User: How can a binder cover a largely nonpolar helical surface while also suiting the charged side chains around it? That is the problem posed by this site on a DUF3848 domain-containing protein from Bacillota.

Target sequence: MNYQEYRQSLNQRLTDKVQRELSSFREEMQAKTPQEIYDAAYQIAMKNEIADCFSNADYSPQAAKAFMKSPNLLQDVYEEWLGREDSHMDELRQTIADFKSYMVKTEKILSGKER

Starting minibinder, 77 residues: PTRQELFERDLKRAYRQKGIEVVAAVKQVVKDVSEAAGGAENVDSPEIMDKIMDAAEVLRVKYAAIVAKIKAKYGVN

Co-folded model of the target and the binder:
């Protein structure tokens, strides 16, 4: 097996692993009430998105093997995502900051002074 | 802004919109199935999860096409 075949094989195994973890999560949710599923909509959405990311990725063999050591990689990445500030909330906070700057600039103009 | 900055902004917007739409789809599936069953207490949660996964797949395909168009617009493979 050459390096590219080895790399592709590891990435396929990683994709298969994450897909099995997604299926297990789906089975867990099947035991929940409709209200519990409704309340978990963000988690369901993000775990689908994470699984899609792994299906499209091409990691080095070293990275793929490190990922495969996690007993529940899907859950680990989801928890990491929740803890990060570079999510949709980062974009929202930046939007608010930009709008704050606009509002302060506008208030300065309305106080009767040209810039 | 630079061409690279516009590309990155378009990608972020597409993925953000995808996340929004999947969340909305989950909630809408629960509502639709519960209504059809005559109330939440009568609902088959495996049916809800099947429909959610189907809706997520439709959205994955939709946004894969949108991302491909964004890449083509900016000359990215």
């Amino acid at each position: 097996m050459n390096y590219q075949e080895y790399r592709q094989s590891l990435n396929q195994r990683l994709t298969d692993k994450v897909q099995r973890e997604l299926s297990s999560f789906r089975e867990e949710m099947q035991a929940k009430t409709p209200q519990e599923i409704y309340d978990a909509a963000y988690q369901i959405a993000m775990k689908n998105e994470i699984a899609d990311c792994f299906s499209n990725a091409d990691y080095s063999p070293q990275a793929a093997k490190a990922f495969m050591k996690s007993p529940n990689l899907l859950q680990d990445v989801y928890e990491e995502w929740l803890g990060r500030e570079d999510s949709h909330m980062d974009e929202l906070r930046q939007t608010i900051a930009d709008f704050k700057s606009y509002m302060v600039k506008t208030e300065k103009i309305l106080s009767g002074k040209e810039r | 802004p630079t061409r690279q900055e516009l590309f990155e902004r378009d990608l972020k917007r597409a993925y953000r919109q995808k996340g929004i739409e999947v969340v909305a789809a989950v909630k809408q599936v629960v509502k639709d199935v519960s209504e059809a069953a005559g109330g939440a207490e009568n609902v088959d949660s495996p049916e809800i999860m099947d429909k959610i996964m189907d809706a997520a797949e439709v959205l994955r395909v939709k946004y894969a096409a949108i991302v491909a168009k964004i890449k083509a617009k900016y000359g990215v493979n």

Model: The starting design uses two helices. Its V22, V26, V30, I48 and M49 cover a patch that includes target P34, I37, Y38, A41, I44 and A45, while its K18 and R60 face the target's acidic E49 and D52. All structures and binding effects here are computed, not measured.

User: In the first trial, does the binder mutation V23I raise affinity, lower it or leave it alone?

Model: Predicted affinity is about the same. Isoleucine keeps valine's contacts from the first helix to target A41 and Y42 and also reaches A45, to no evident benefit. The start remains the running best.

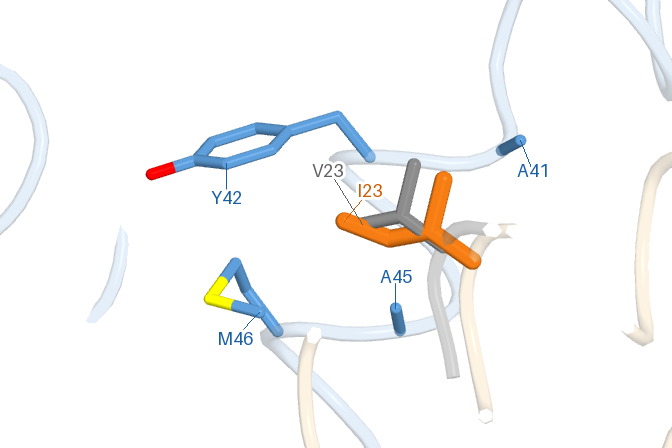
V23I beside target A41, Y42, A45 and M46, with the old side chain gray, the new one orange and target residues blue. These views use one predicted model apiece and draw its polar contacts as dashes; a bond that most other predictions lack is treated as absent in the text.

User: Is the binder worse than the running best after M53F?

Model: No, it is predicted to bind better. On the second helix, phenylalanine meets target L22 and R26, as methionine does. Its broad, rigid ring may fill that space more fully, although binder V23 loses touch with target A41. M53F is carried forward.

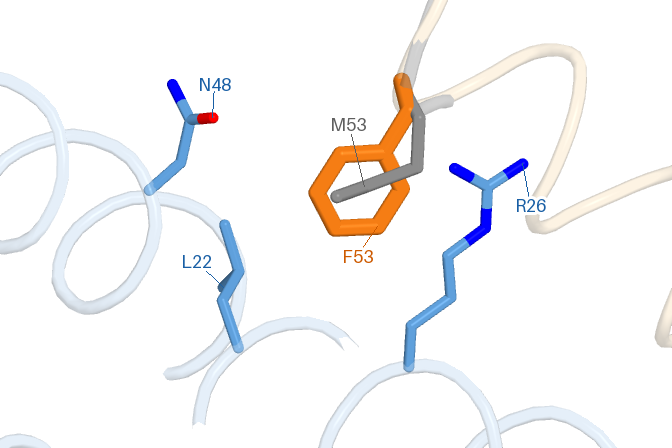
M53F with target L22, R26 and N48.

User: Does binding get worse or better with K31L+A56L?

Model: Better, by the prediction. Leucine 31 lies against target Y38 as the lysine does, and leucine 56 rests on target N48, which alanine only grazes. Binder F53 also gains target I44 and N48, though binder K18 loses its salt bridge to target D52. Added nonpolar surface plausibly helps, but neither mutation can be credited alone. Both join the running best.

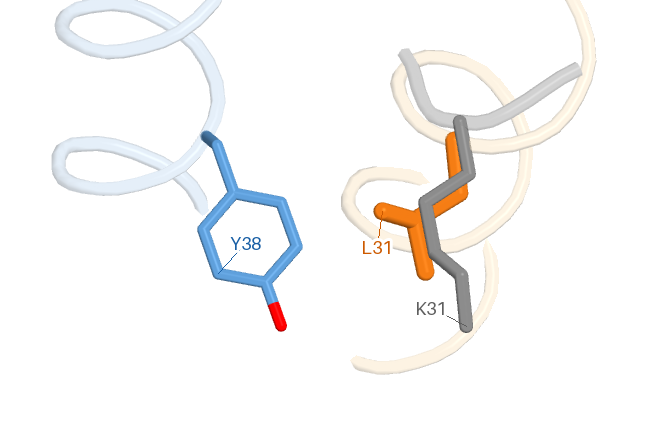
K31L beside target Y38.

User: If V23R+F53V were made, would binding suffer?

Model: Yes, predicted binding suffers greatly. Arginine 23 keeps target Y42 and trades A41 for A45. Valine 53 retains only target R26, giving up the ring's contacts with L22, I44 and N48, and binder D50 loses its salt bridge to target R26. Lost packing is a likely cause, though the arginine may contribute. Neither is kept.

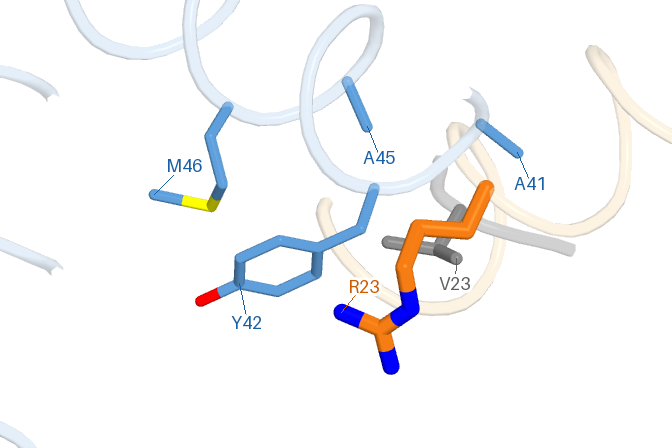
V23R with target A41, Y42, A45 and M46.

User: Would I48W+F53A compromise the binder's hold?

Model: Yes, the modelled hold is far weaker. Tryptophan 48 keeps target P34 and I37 and adds Q30, but alanine 53 merely brushes target R26. Binder S45 also loses its hydrogen bond to the backbone of target K32. The missing ring may leave a hollow, and the tryptophan may disturb its neighbors. The pair is set aside.

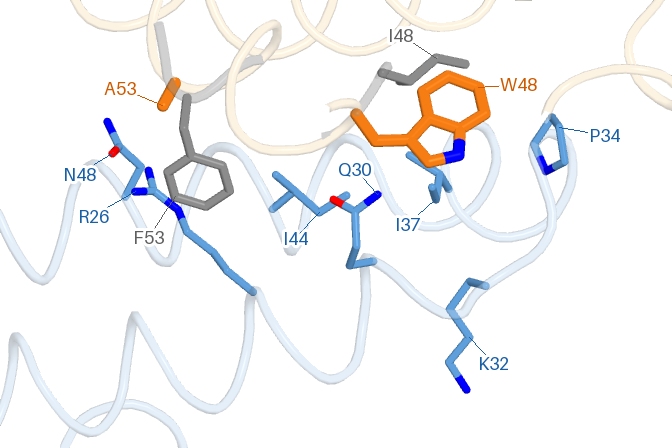
I48W+F53A with target R26, Q30, P34, I37, I44 and N48.

User: How would you categorise the effect of V30G on affinity?

Model: As strongly affinity-reducing in the prediction. Valine nestles among target P34, I37 and Y38, whereas glycine makes no lasting contact, and binder I48 loses target I37 too. Glycine probably both empties a nonpolar niche and makes the first helix less stable. Valine stays.

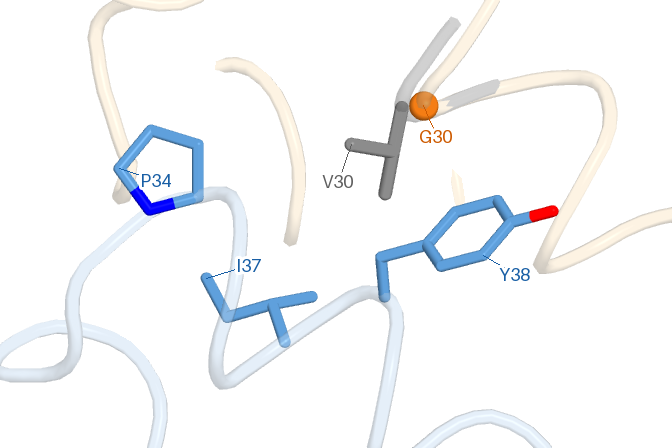
V30G with target P34, I37 and Y38.

User: Does V23L+R60Q make a worse binder than the running best?

Model: Yes, it is predicted to bind far worse. Leucine 23 touches the same target A41 and Y42 as valine, and glutamine 60 stays against target D52, adding a hydrogen bond. These contacts do not explain so large a drop. Removing a positive charge near the target's acids may matter, but this trial cannot separate the mutations, and both are dropped.

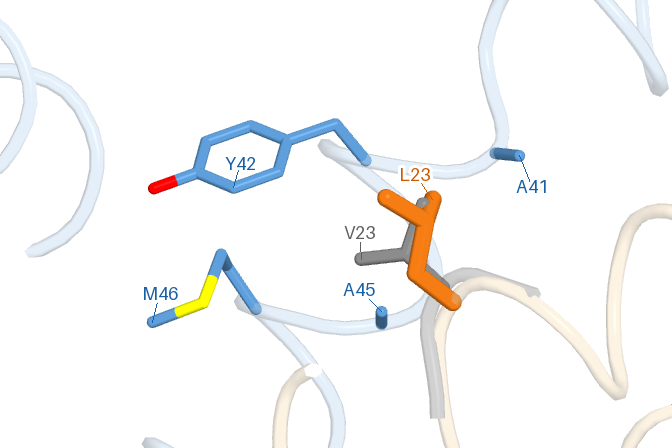
V23L with target A41, Y42, A45 and M46.

User: Which way does binding go with M49Q?

Model: It is expected to get much worse. Methionine reaches from the second helix to target M29, Q30, I37 and I44. Glutamine keeps the first two but loses both isoleucines, and binder F53 also parts from target I44. A polar amide seems poorly suited to this greasy recess despite its similar size. Methionine stays.

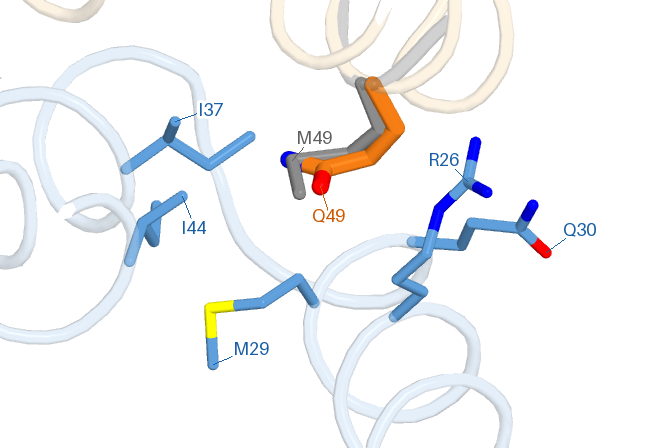
M49Q with target R26, M29, Q30, I37 and I44.

User: Would binding suffer with V26W?

Model: Yes, severely, according to the prediction. Valine sits against target A41 and I44 in the middle of the interface. With tryptophan, the binder cannot be placed reliably on the target, so its contacts are unknown. The large ring presumably lacks room, and the running best keeps valine.

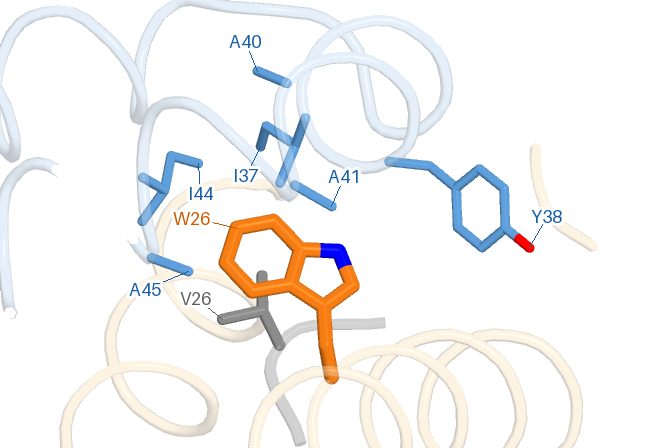
V26W with target I37, Y38, A41, I44 and A45.

User: Is F53L likely to loosen the hold?

Model: Yes, the computed hold weakens. Leucine touches target R26 but misses L22, I44 and N48, and the salt bridge from binder D50 to target R26 disappears. Being nonpolar is apparently not enough here, and the ring's reach and shape seem to count. Phenylalanine stays.

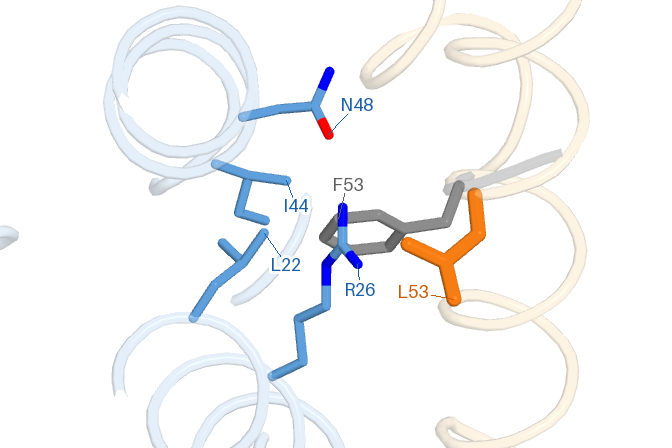
F53L with target L22, R26, I44 and N48.

User: Is E47A+I66T affinity-enhancing, affinity-reducing or neutral?

Model: Essentially neutral, as modelled. Both positions are on the binder's second helix, and neither engages the target consistently before or after mutation, which probably explains the indifference. The running best is unchanged.

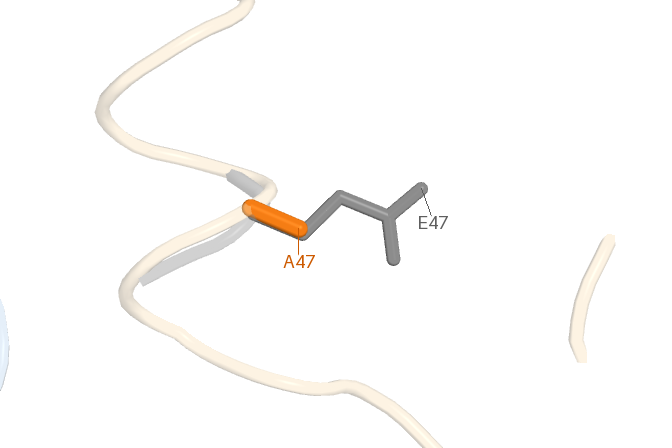
E47A, with no target residue near enough to be drawn.

User: Does R60E leave the binder worse than the running best?

Model: Yes, it is predicted to bind worse. Arginine lies against target D52, while glutamate puts a negative charge near both target E49 and D52. Repulsion is the natural inference, and arginine is retained.

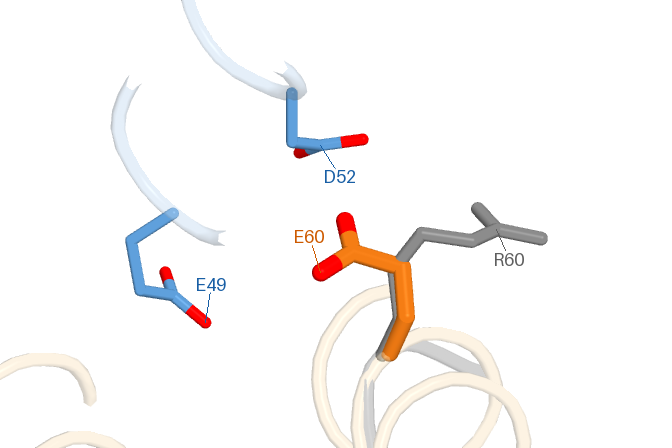
R60E with target E49 and D52.

User: Does the P46T+M49E variant bind worse or better?

Model: Far worse, the prediction says. Threonine 46 scarcely reaches target Q30, on which proline rests. Glutamate 49 forms a salt bridge with target R26 and a hydrogen bond with Q30, but abandons M29, I37 and I44. The new polar bonds apparently cannot repay the lost packing, which fits M49Q, though threonine may share the blame. Neither is adopted.

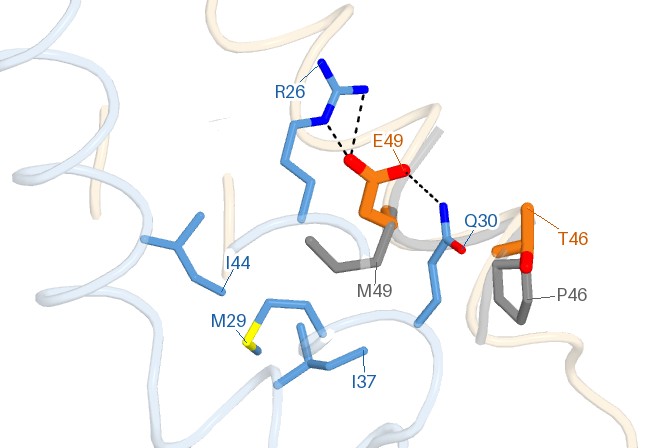
P46T+M49E with target R26, M29, Q30, I37 and I44.

User: If R16H+M49H were introduced, would binding be harmed?

Model: Yes, computed binding falls sharply. Binder position 16 has no persistent target contact with either side chain. Histidine 49 hydrogen-bonds to target R26 and keeps Q30, but loses M29, I37 and I44, while binder D50 loses its salt bridge. This points to position 49 again without isolating it. The running best stands.

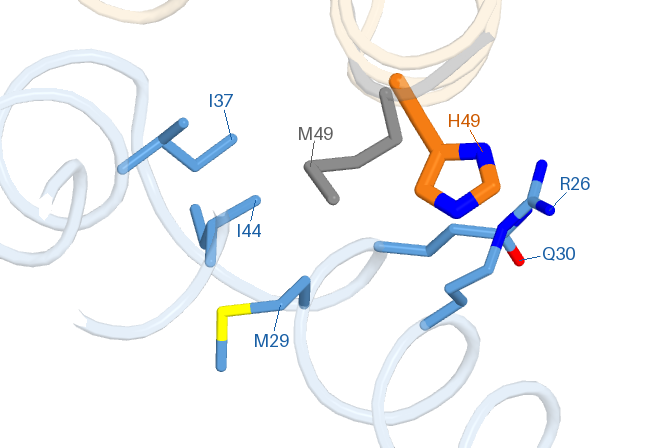
M49H with target R26, M29, Q30, I37 and I44.

User: Would P46K compromise the hold on the target?

Model: Unlikely; the hold is predicted to tighten. Near the start of the second helix, lysine lies against target Q30 just as proline does, so the contacts do not explain the gain. P46K enters the running best.

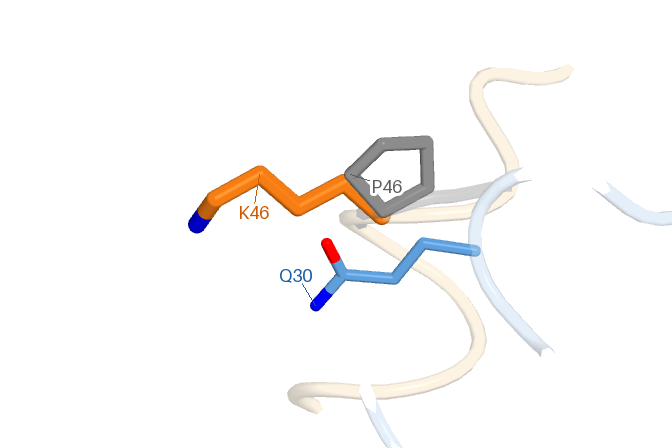
P46K beside target Q30.

User: Does S45K count as enhancing, reducing or neutral for affinity?

Model: It reduces predicted affinity. Serine touches target Q30 and hydrogen-bonds to the backbone of target K32. Lysine keeps Q30 and reaches target P34 but forfeits that bond, and binder M49 slips off target I44. The short hydroxyl side chain probably fits this target loop better, so serine stays.

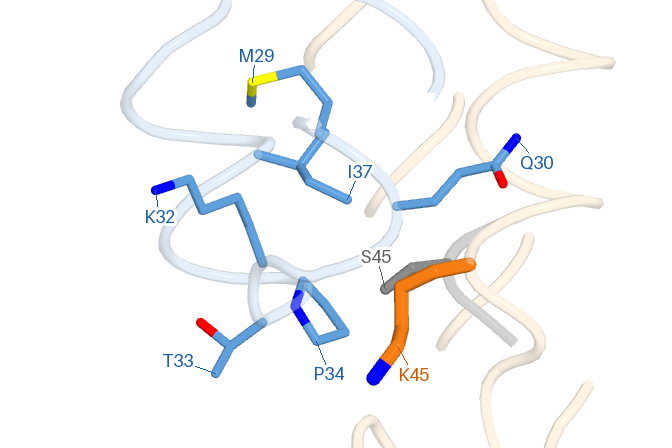
S45K with target Q30, K32, T33 and P34.

User: Which design comes out best overall?

Model: The one carrying K31L+P46K+M53F+A56L. It is predicted to bind far better than the start, with a confidently modelled interface.

Its sequence: PTRQELFERDLKRAYRQKGIEVVAAVKQVVLDVSEAAGGAENVDSKEIMDKIFDALEVLRVKYAAIVAKIKAKYGVN

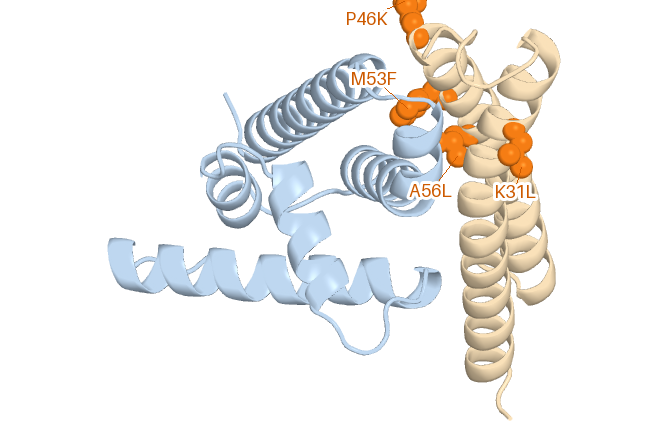
The whole final complex, with the target pale blue, the binder pale orange and side chains that differ from the start as orange spheres.

User: What does this target want from a binder?

Model: The predictions favor a nonpolar center with carefully matched sizes. On the binder's first helix, that means a compact V26 against target A41 and I44, and V30 among target P34, I37 and Y38. On the second, it means a flexible M49 reaching target I37 and I44, and an aromatic F53 spanning target L22, R26, I44 and N48. Binder L31 and L56 are favored as a pair.

At the edges, they favor binder S45 bonding to the target backbone, lysine over proline at binder position 46, and a positive R60 near target D52. They argue against great bulk at binder position 26, glycine at 30, lysine at 45, polar side chains at 49, smaller ones at 53 and negative charge at 60. New hydrogen bonds or salt bridges look like a poor trade when they cost the central packing.